A binder for this site on a Staphylococcus acetyltransferase has to solve two chemical problems at once. The surface sets greasy isoleucine, leucine and methionine side chains on its strands beside a helix rich in polar and charged groups. Covering the first kind releases ordered water, while covering the second is costly unless new hydrogen bonds replace those made with the solvent. All structures and outcomes here come from computational prediction, and none has been measured.

The target sequence is: MKIERITPDEAINLYHCMKKIDQESQYMLYLPDERTFESPNLYQDLAENYYIGVKQNDNTIVGYLSVHISEIKKIKHIGYIHTGLMEDFHQQGFATKMFNESIQWAMSRGLRRLELTVITYNSPAINFYEKIGFKIEGIKRESVYMDGLYHDELYMAKLLEGQMSEVIESI

The starting binder, a nanobody, is: QVQLQESGGGLVQAGGSLRLSCAVSGITFSENIMYWYRQAPGKQRELVAIILPRGGAAYADSAKGRFTISRDNTKNTVYLQMDNLKPEDTAVYYCNANDETGQYWGQGTQVTVSS

The two are predicted to dock like this:
């Protein structure tokens, strides 16, 4: 098992991972059969954004984390996180490794803030995000419709201020 | 095996206060996120407040500034202090916890706010 960047030529492998997770998890936004390879365009997404994955020896992708950064100058300091991990690979430290690698990358890139949203009843994920330094910033009301009901999400964020101070001193 | 039991509901006049309690057993309380929900007749159950193991809390807009969630890990109890109650706060209030094995709900406690 290895944790490394996902490249654009691995788009189909990533798609299979995402599709499998959609089928396993009540917490993913896509319904089990909703995601297609053509929309969103994963090749372009991988070319434009930071992706890291959990890969088996045969390069099968079993988990991923992406950081999206806006082109808008006022918000270029923010990374938006999406992540998923196949159920069989839970509780083996892979999520922690992906987040630690991504936090290191985000600091080296000059980001000051990482953020995500998470369904309010996804206790395992929320507990994990708190442990790695994310804080609740609010409730995103009725942002998910599922099983005839509207569900809320939490806004959570982690500030990355310490590394910026060290970089400034070197001038 | 997980049990949640709410108490502290009742009838109160508008502008009054109530304190809800939820006693929890069958889980490691100090490591679990705790939730208060409410459901008025004919409406969808809605989140009122959430408290994380390390003390972070968030509130629905309808509760912000009036309600306070807290926990006592020595008593395995989560609380909802409700101040300046309004008739629109009338609902059954539910304590909730969940994990990878499922969601756990109390039976609920009725809060009725009269004008």
């Amino acid at each position: 098992m290895k944790i490394e960047r996902i490249t654009p030529d691995e788009a189909i492998n990533l798609y299979h991972c995402m599709k499998k997770i959609d089928q396993e998890s009540q917490y993913m936004l896509y319904l089990p059969d909703e995601r297609t390879f053509e929309s969103p365009n994963l090749y372009q997404d991988l070319a434009e954004n930071y992706y890291i994955g959990v890969k088996q020896n045969d390069n099968t992708i079993v988990g991923y984390l992406s950081v999206h950064i806006s082109e808008i100058k006022k918000i270029k300091h923010i990374g938006y996180i999406h992540t998923g991990l196949m159920e069989d690979f839970h509780q083996q430290g892979f999520a922690t490794k992906m987040f630690n690698e991504s936090i290191q990358w985000a600091m080296s890139r000059g980001l000051r803030r990482l953020e995500l949203t998470v369904i309010t009843y996804n206790s395992p994920a929320i507990n994990f995000y708190e442990k790695i330094g994310f804080k609740i910033e609010g409730i995103k009301r009725e942002s998910v419709y599922m099983d005839g009901l509207y569900h809320d999400e939490l806004y959570m964020a982690k500030l990355l201020e310490g590394q910026m101070s060290e970089v400034i001193e070197s001038i | 095996q997980v049990q949640l039991q709410e108490s502290g509901g009742g009838l109160v006049q508008a502008g009054g206060s109530l304190r809800l309690s939820c006693a929890v057993s069958g889980i490691t309380f100090s490591e679990n996120i705790m939730y208060w929900y409410r459901q008025a007749p004919g409406k969808q159950r809605e989140l009122v407040a959430i408290i994380l193991p390390r003390g972070g809390a968030a509130y629905a807009d309808s509760a912000k500034g009036r309600f306070t969630i807290s926990r006592d890990n020595t008593k395995n109890t989560v609380y909802l202090q409700m101040d300046n109650l309004k008739p629109e706060d009338t609902a059954v209030y539910y304590c909730n916890a969940n994990d990878e094995t499922g969601q756990y709900w109390g039976q609920g406690t009725q809060v009725t706010v009269s004008s």

Numbering is sequential along each chain and follows no antibody scheme. Apart from the target's Q91, every target residue mentioned is numbered 120 or above, and all lower numbers belong to the binder. Each variant is built on and compared with the template, the best design so far.

The first variant is N98->G + D99->N, in the binder's CDR3. N98 hydrogen-bonds to the target's S123 through both side chain and backbone, while D99 only grazes P124. Predicted binding is improved, and both replacements enter the template. G98 keeps little contact, but the backbone of N99 now bonds to S123, and Q103 settles against Y121 as Y35 leaves it. A flexible glycine and one less negative charge may let the loop sit more comfortably, although their contributions cannot be separated.

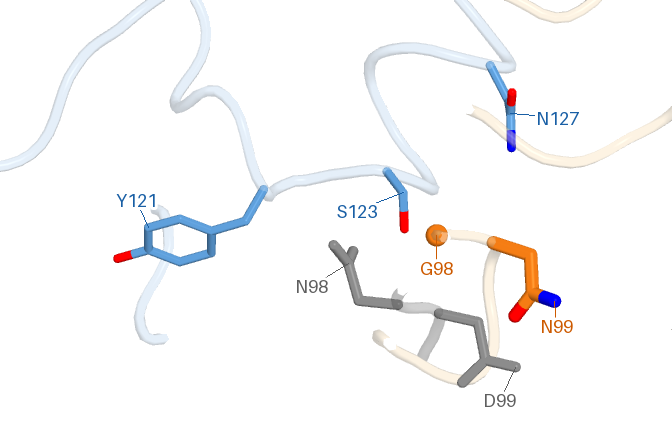
N98->G + D99->N near the target's Y121, S123 and N127, with old side chains in gray, new ones in orange and target residues in blue. Dashes in these pictures mark polar contacts in a single prediction; the description keeps to bonds found in a majority of the models.

E31->D + G56->L alters CDR1, where the E31 backbone bonds to the target's N127, and CDR2, where G56 lies lightly against I136. This variant comes out far behind in the prediction. D31 loses the bond, and L56 presses on E130 and K135. The leucine may be poorly suited to these charged neighbours, or the loop may need the backbone freedom of glycine.

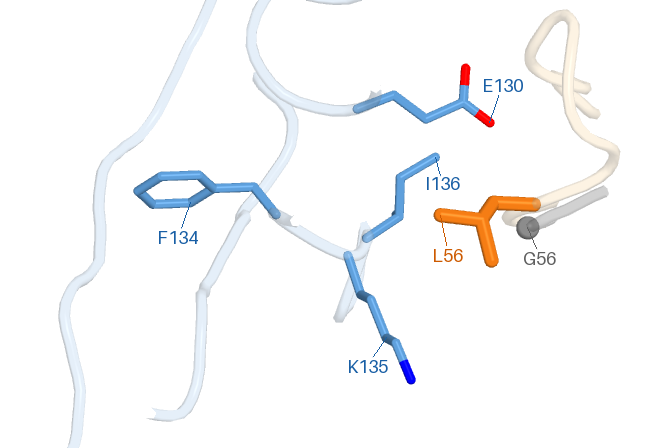
G56->L with the target's E130, F134, K135 and I136.

In E31->Y + A57->K, the same glutamate is replaced along with a CDR2 alanine that just reaches the target's I136. Predicted affinity is essentially unchanged, so the template stays. Both new residues make only glancing contact, and the bond to N127 is gone. That bond therefore seems dispensable, which casts more suspicion on L56 in the previous variant.

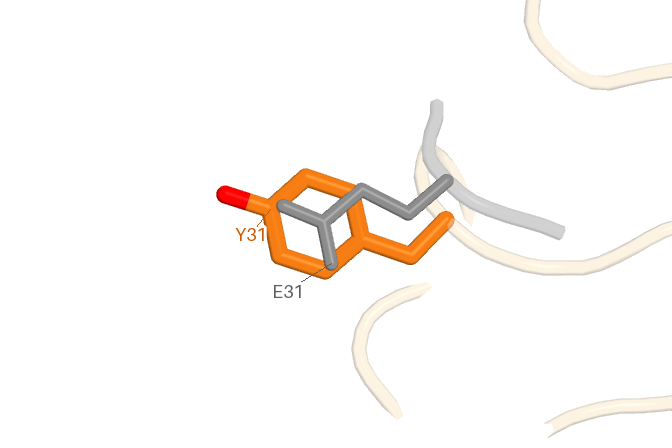
E31->Y, with no target residue close enough to be drawn.

G56->S + A58->L replaces the glycine beside the target's I136 and an alanine that rests on I136 and I139. Predicted binding is sharply reduced. L58 extends its contact to G138, but the R54 backbone loses its bond to E130, and the framework residues Q44 and L47 leave L149 and T120. Added bulk may be pushing CDR2 out of position.

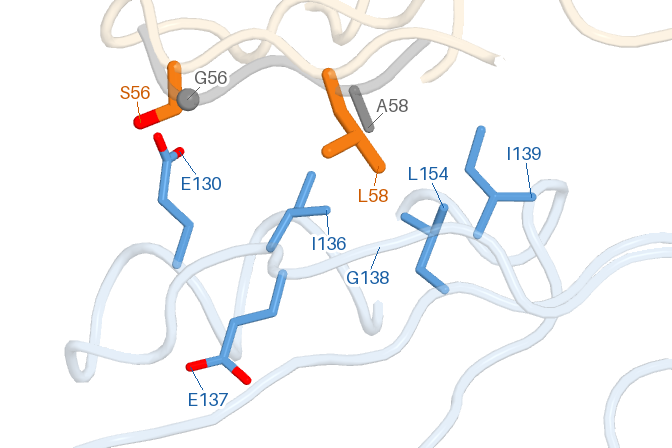
G56->S + A58->L with the target's E130, I136, E137, G138, I139 and L154.

The next pair is A57->I + E100->D. A57 is at the fringe of the target's I136, and E100, in CDR3, brushes Q91 and P124. The variant comes out ahead in the prediction and becomes the template. I57 still hardly meets I136, D100 adds faint contacts with N127 and K131, and I50 eases away from L154. The shorter acid may be better placed near the positive K131, but the contacts offer no firm explanation.

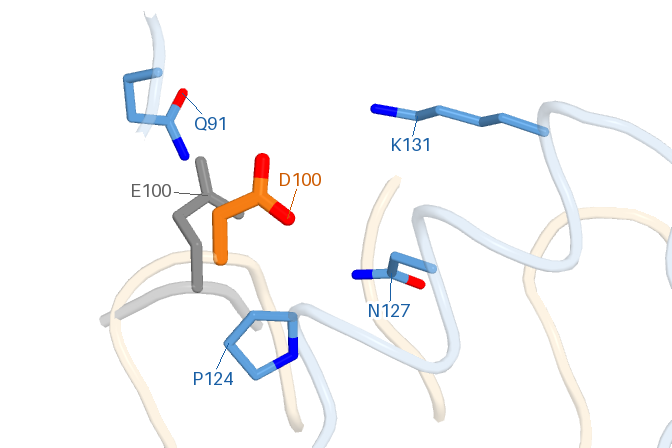
E100->D with the target's Q91, P124, N127 and K131.

I50->Y + R54->S changes both flanks of the CDR2 tip. I50 sits loosely near the target's T120, I136 and L154. R54 makes a backbone hydrogen bond and a salt bridge to E130, while also lying against the like-charged K131. Predicted affinity is much lower. Y50 packs on I136 and S54 hydrogen-bonds to E130, but the whole binder shifts and Q44 loses its hold on L149 and Y150. The large ring may force this movement, with the lost salt bridge a possible further cost.

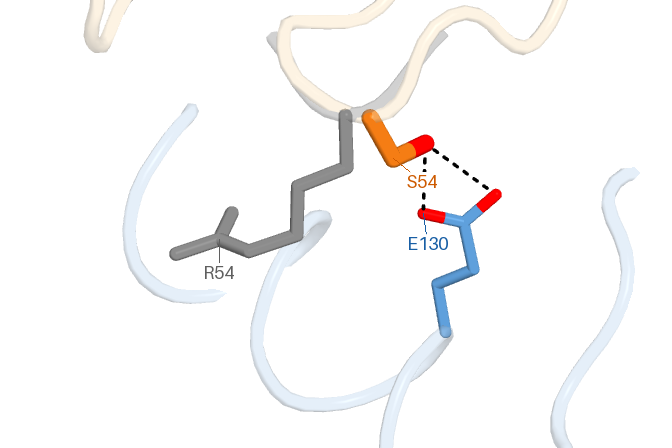
R54->S beside the target's E130, with the template laid onto the variant's pose.

I33->V + P53->A trims a CDR1 side chain that covers the target's S123, I126 and N127, and removes a CDR2 proline that skims N127 and E130. Predicted binding holds level, and neither replacement is kept. V33 still covers S123 and I126, while the backbones of A53 and G56 gain bonds to E130. Unlike proline, alanine has an amide hydrogen to donate, which may offset the slightly smaller cover at 33.

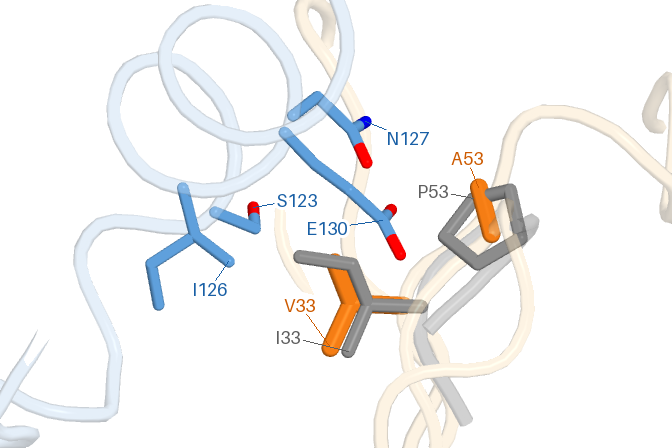
I33->V + P53->A with the target's S123, I126, N127 and E130.

Y35->W + R54->H involves the arginine paired with the target's E130 and a CDR1 tyrosine that packs on T120 and bonds to its backbone. Predicted binding is reduced. W35 reaches I126 but loses the hydrogen bond, H54 forms no salt bridge, and N99 releases S123. Either the wider ring or the mostly uncharged histidine could be responsible.

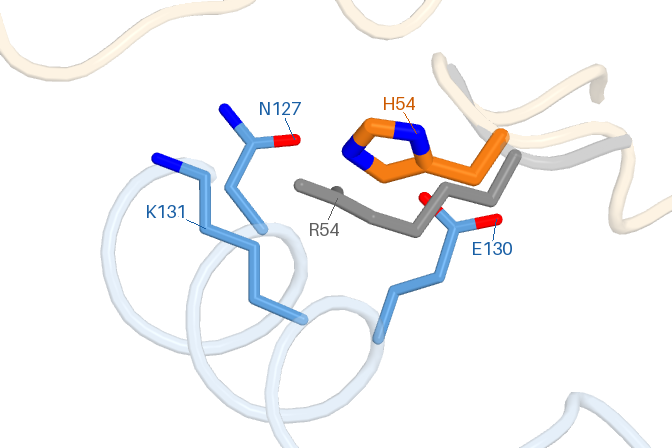
R54->H with the target's N127, E130 and K131.

With E31->Y + Y35->N, the tyrosine on the target's T120 is replaced together with E31, which now only grazes N127. The prediction puts this variant far behind. N35 finds no stable partner, and N99 again loses its bond to S123. Since Y31 was tolerated earlier, the asparagine is the likelier cause, perhaps because it leaves an unsatisfied polar group at the interface.

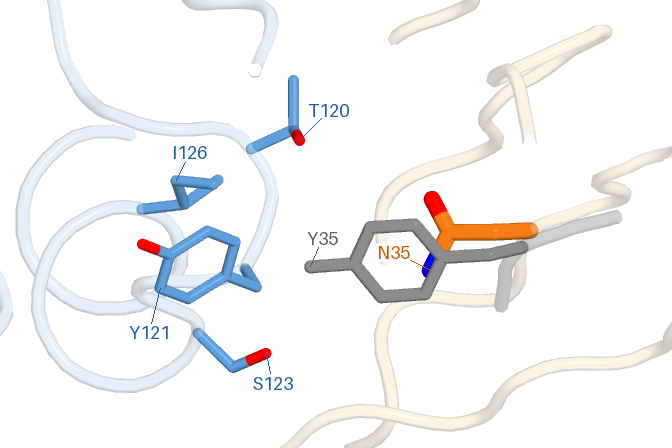
Y35->N with the target's T120, Y121, S123 and I126.

I33->D + G102->L replaces the isoleucine lying across the target's S123, I126 and N127, and a CDR3 glycine whose backbone bonds to S123. Predicted affinity falls steeply. D33 retains only S123, and L102 has no lasting contact. A carboxylate is a poor substitute for hydrocarbon next to I126, and the lost backbone bond may add to the penalty.

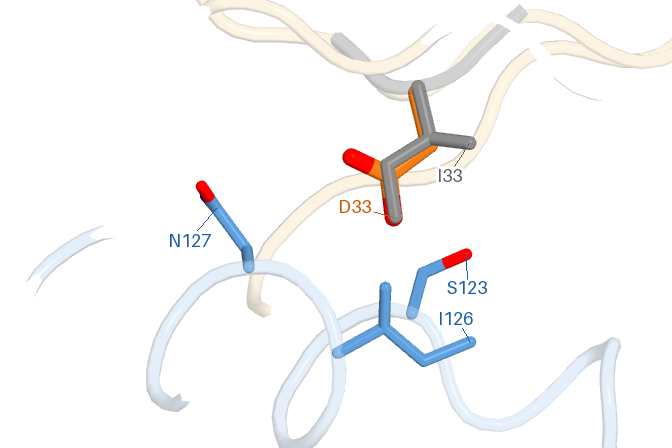
I33->D with the target's S123, I126 and N127.

L52->K + G55->S lies within CDR2, where L52 nestles among the target's I126, E130 and I136, and G55 just meets E130. The variant ranks far behind in the prediction, and the model cannot place it with confidence. No new contacts can be read, though burying a charge between two isoleucines would be expected to be costly.

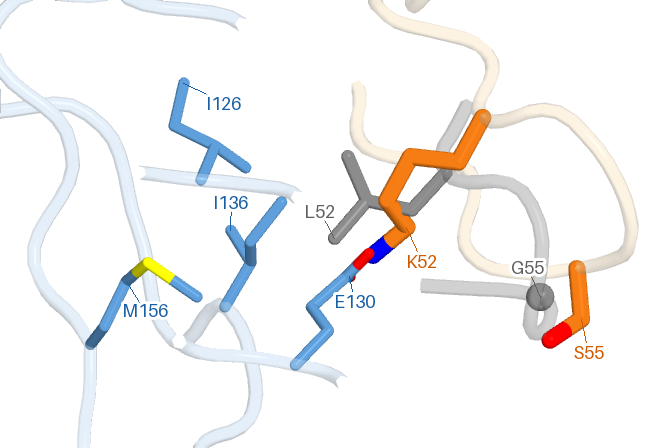
L52->K + G55->S with the target's I126, E130, I136 and M156.

L52->F + N99->F puts aromatic rings in place of that nestled leucine and of the asparagine whose backbone bonds to the target's S123. Predicted binding is greatly reduced. F52 keeps the leucine's partners and adds L154 and M156, while F99 loses the bond and only brushes the helix. Touching more residues need not mean fitting better: the rigid ring may crowd the hollow, although F99 could share the blame.

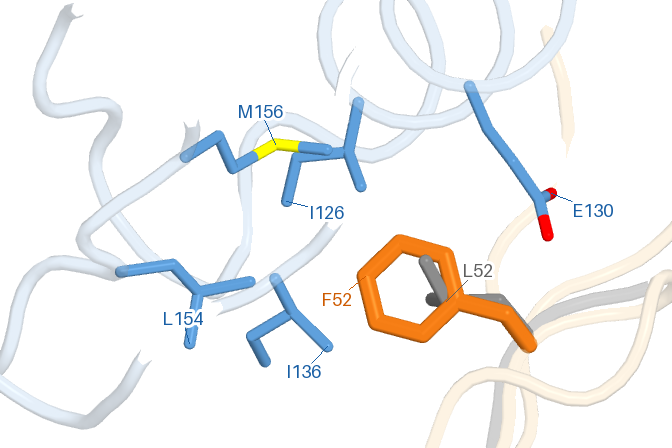
L52->F with the target's I126, E130, I136, L154 and M156.

Y35->N + R54->S combines two replacements seen separately, removing the tyrosine on the target's T120 and the arginine on E130. Predicted affinity is again much lower. S54 hydrogen-bonds to E130 without a salt bridge, N35 has no steady partner, and the bond from N99 to S123 disappears. The result fits the suspicion about N35 but does not clear the serine.

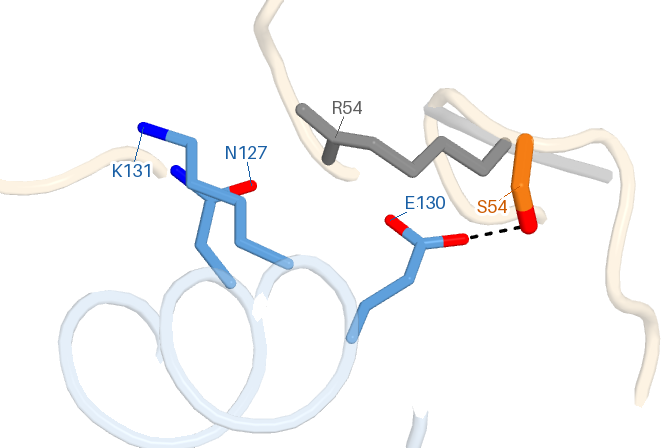
R54->S with the target's N127, E130 and K131.

I50->V + G98->S changes two lightly engaged residues, one near the target's T120, I136 and L154, the other near S123 and N127. Predicted binding is about the same, and the template is retained. V50 remains in loose contact, and S98 gains a hydrogen bond to S123. Such a bond may do little more than repay the cost of shedding water.

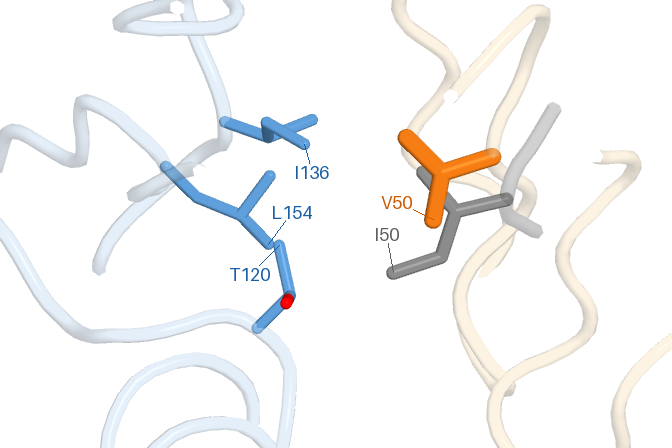
I50->V with the target's T120, I136 and L154.

In A58->L + G102->L, the old alanine rests on the target's I139 and the glycine backbone bonds to S123. The variant comes out behind in the prediction. L58 spreads over I136, G138 and I139, whereas L102 gives up the bond. Each leucine has now appeared in two losing pairs, which suggests that these positions prefer small residues, though neither is tested alone.

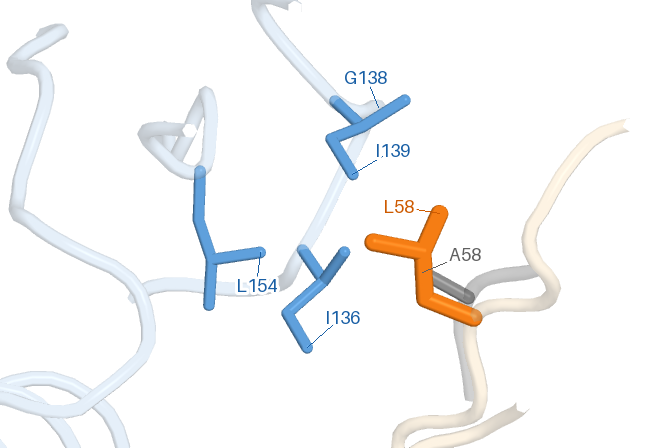
A58->L with the target's I136, G138, I139 and L154.

E31->L + R54->Q replaces the glutamate at the edge of the target's N127 and the arginine that lies against E130 and K131. Predicted affinity shows no real change, and the template stands. The L31 backbone bonds to N127, while Q54 keeps the backbone bond and packing on E130. The salt bridge thus appears inessential, perhaps because removing the charge also ends the repulsion from K131.

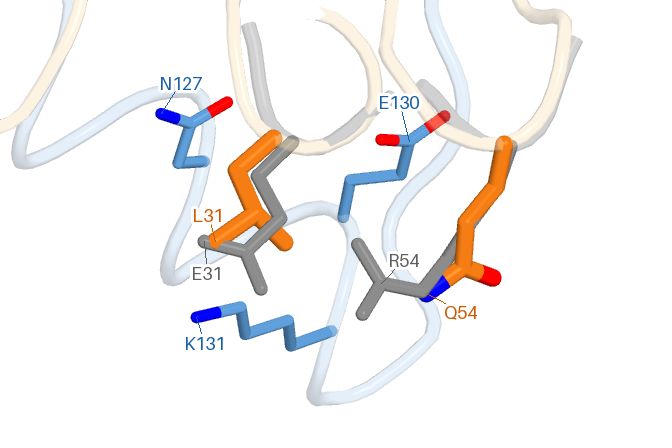
E31->L + R54->Q with the target's N127, E130 and K131.

Y35->G + P53->V removes the tyrosine bonded to the target's T120 and the proline that skims N127 and E130. Predicted binding is improved, and this pair is carried forward. G35 makes no steady contact and N99 lets go of S123, but the backbones of V53 and G56 bond to E130, L47 moves from T120 to I139, and I50 packs on L154. Clearing the ring without leaving a polar group may let CDR2 settle closer. Alanine at 53 gave similar bonds with no net gain, so those bonds alone are unlikely to be the whole explanation.

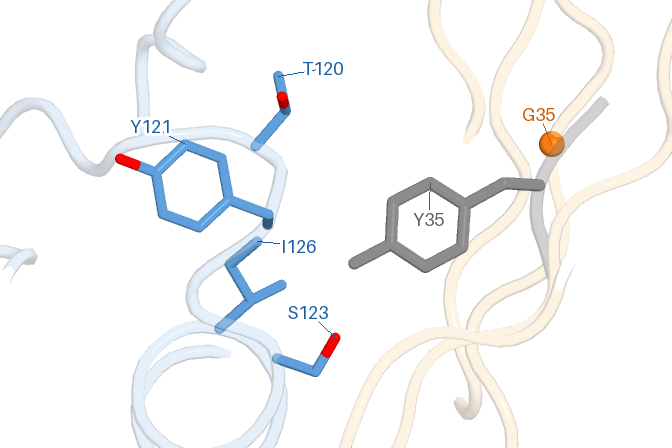
Y35->G with the target's T120, Y121, S123 and I126.

L52->M + R54->Q alters the leucine among the target's I126, E130 and I136, and the arginine packed on E130 and K131. Predicted binding drops heavily. M52 touches the same residues and D100 gains a salt bridge to K131, yet I33 leaves S123, I50 leaves L154, and G55 loses its backbone bond to E130. Because Q54 was tolerated on the previous template, methionine is the main suspect; its flexible, unbranched chain may brace the loop less well.

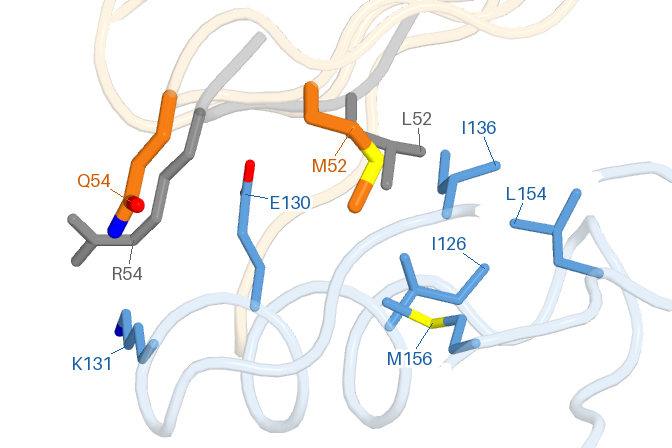
L52->M + R54->Q with the target's I126, E130, K131, I136, L154 and M156.

The best design carries Y35->G, P53->V, A57->I, N98->G, D99->N and E100->D. It comes out far ahead of the starting nanobody in the prediction, with a confidently modelled interface.

Its sequence is: QVQLQESGGGLVQAGGSLRLSCAVSGITFSENIMGWYRQAPGKQRELVAIILVRGGIAYADSAKGRFTISRDNTKNTVYLQMDNLKPEDTAVYYCNAGNDTGQYWGQGTQVTVSS

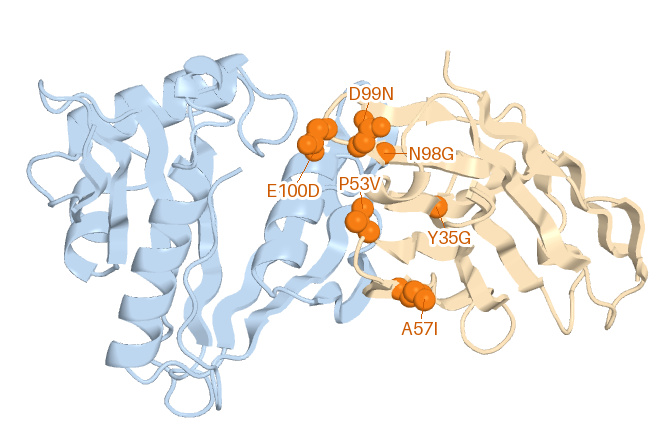
The final complex, with the target in pale blue, the binder in pale orange and side chains that differ from the start as orange spheres.

For this target, the predictions favor hydrophobic side chains of moderate size, closely fitted. Leucine at binder position 52 sits among the target's I126, E130 and I136, and every variant replacing it falls far behind. Isoleucine or valine suits 33, against the helix, and 50, near L154, while L47 and a small alanine at 58 cover I139.

The favored polar contacts rely largely on backbone. Binder residues 53 to 56 all hydrogen-bond to the target's E130, with a non-proline residue at 53, arginine at 54 (or glutamine, in one pairing) and glycines at 55 and 56. At the edges, the binder's Q44 holds L149 and Y150, Q103 holds Y121 and S123, and D100 rests on P124. Position 31 tolerates varied side chains, and 35 does best as glycine when paired with V53.

Although every replacement is tested with a partner, the predictions argue against charge at 33 or 52, asparagine at 35, aromatic bulk at 50 or 52, and larger side chains at 56, 58 or 102. They favor a fit that keeps the CDR2 backbone against E130 over one that merely touches more of the target.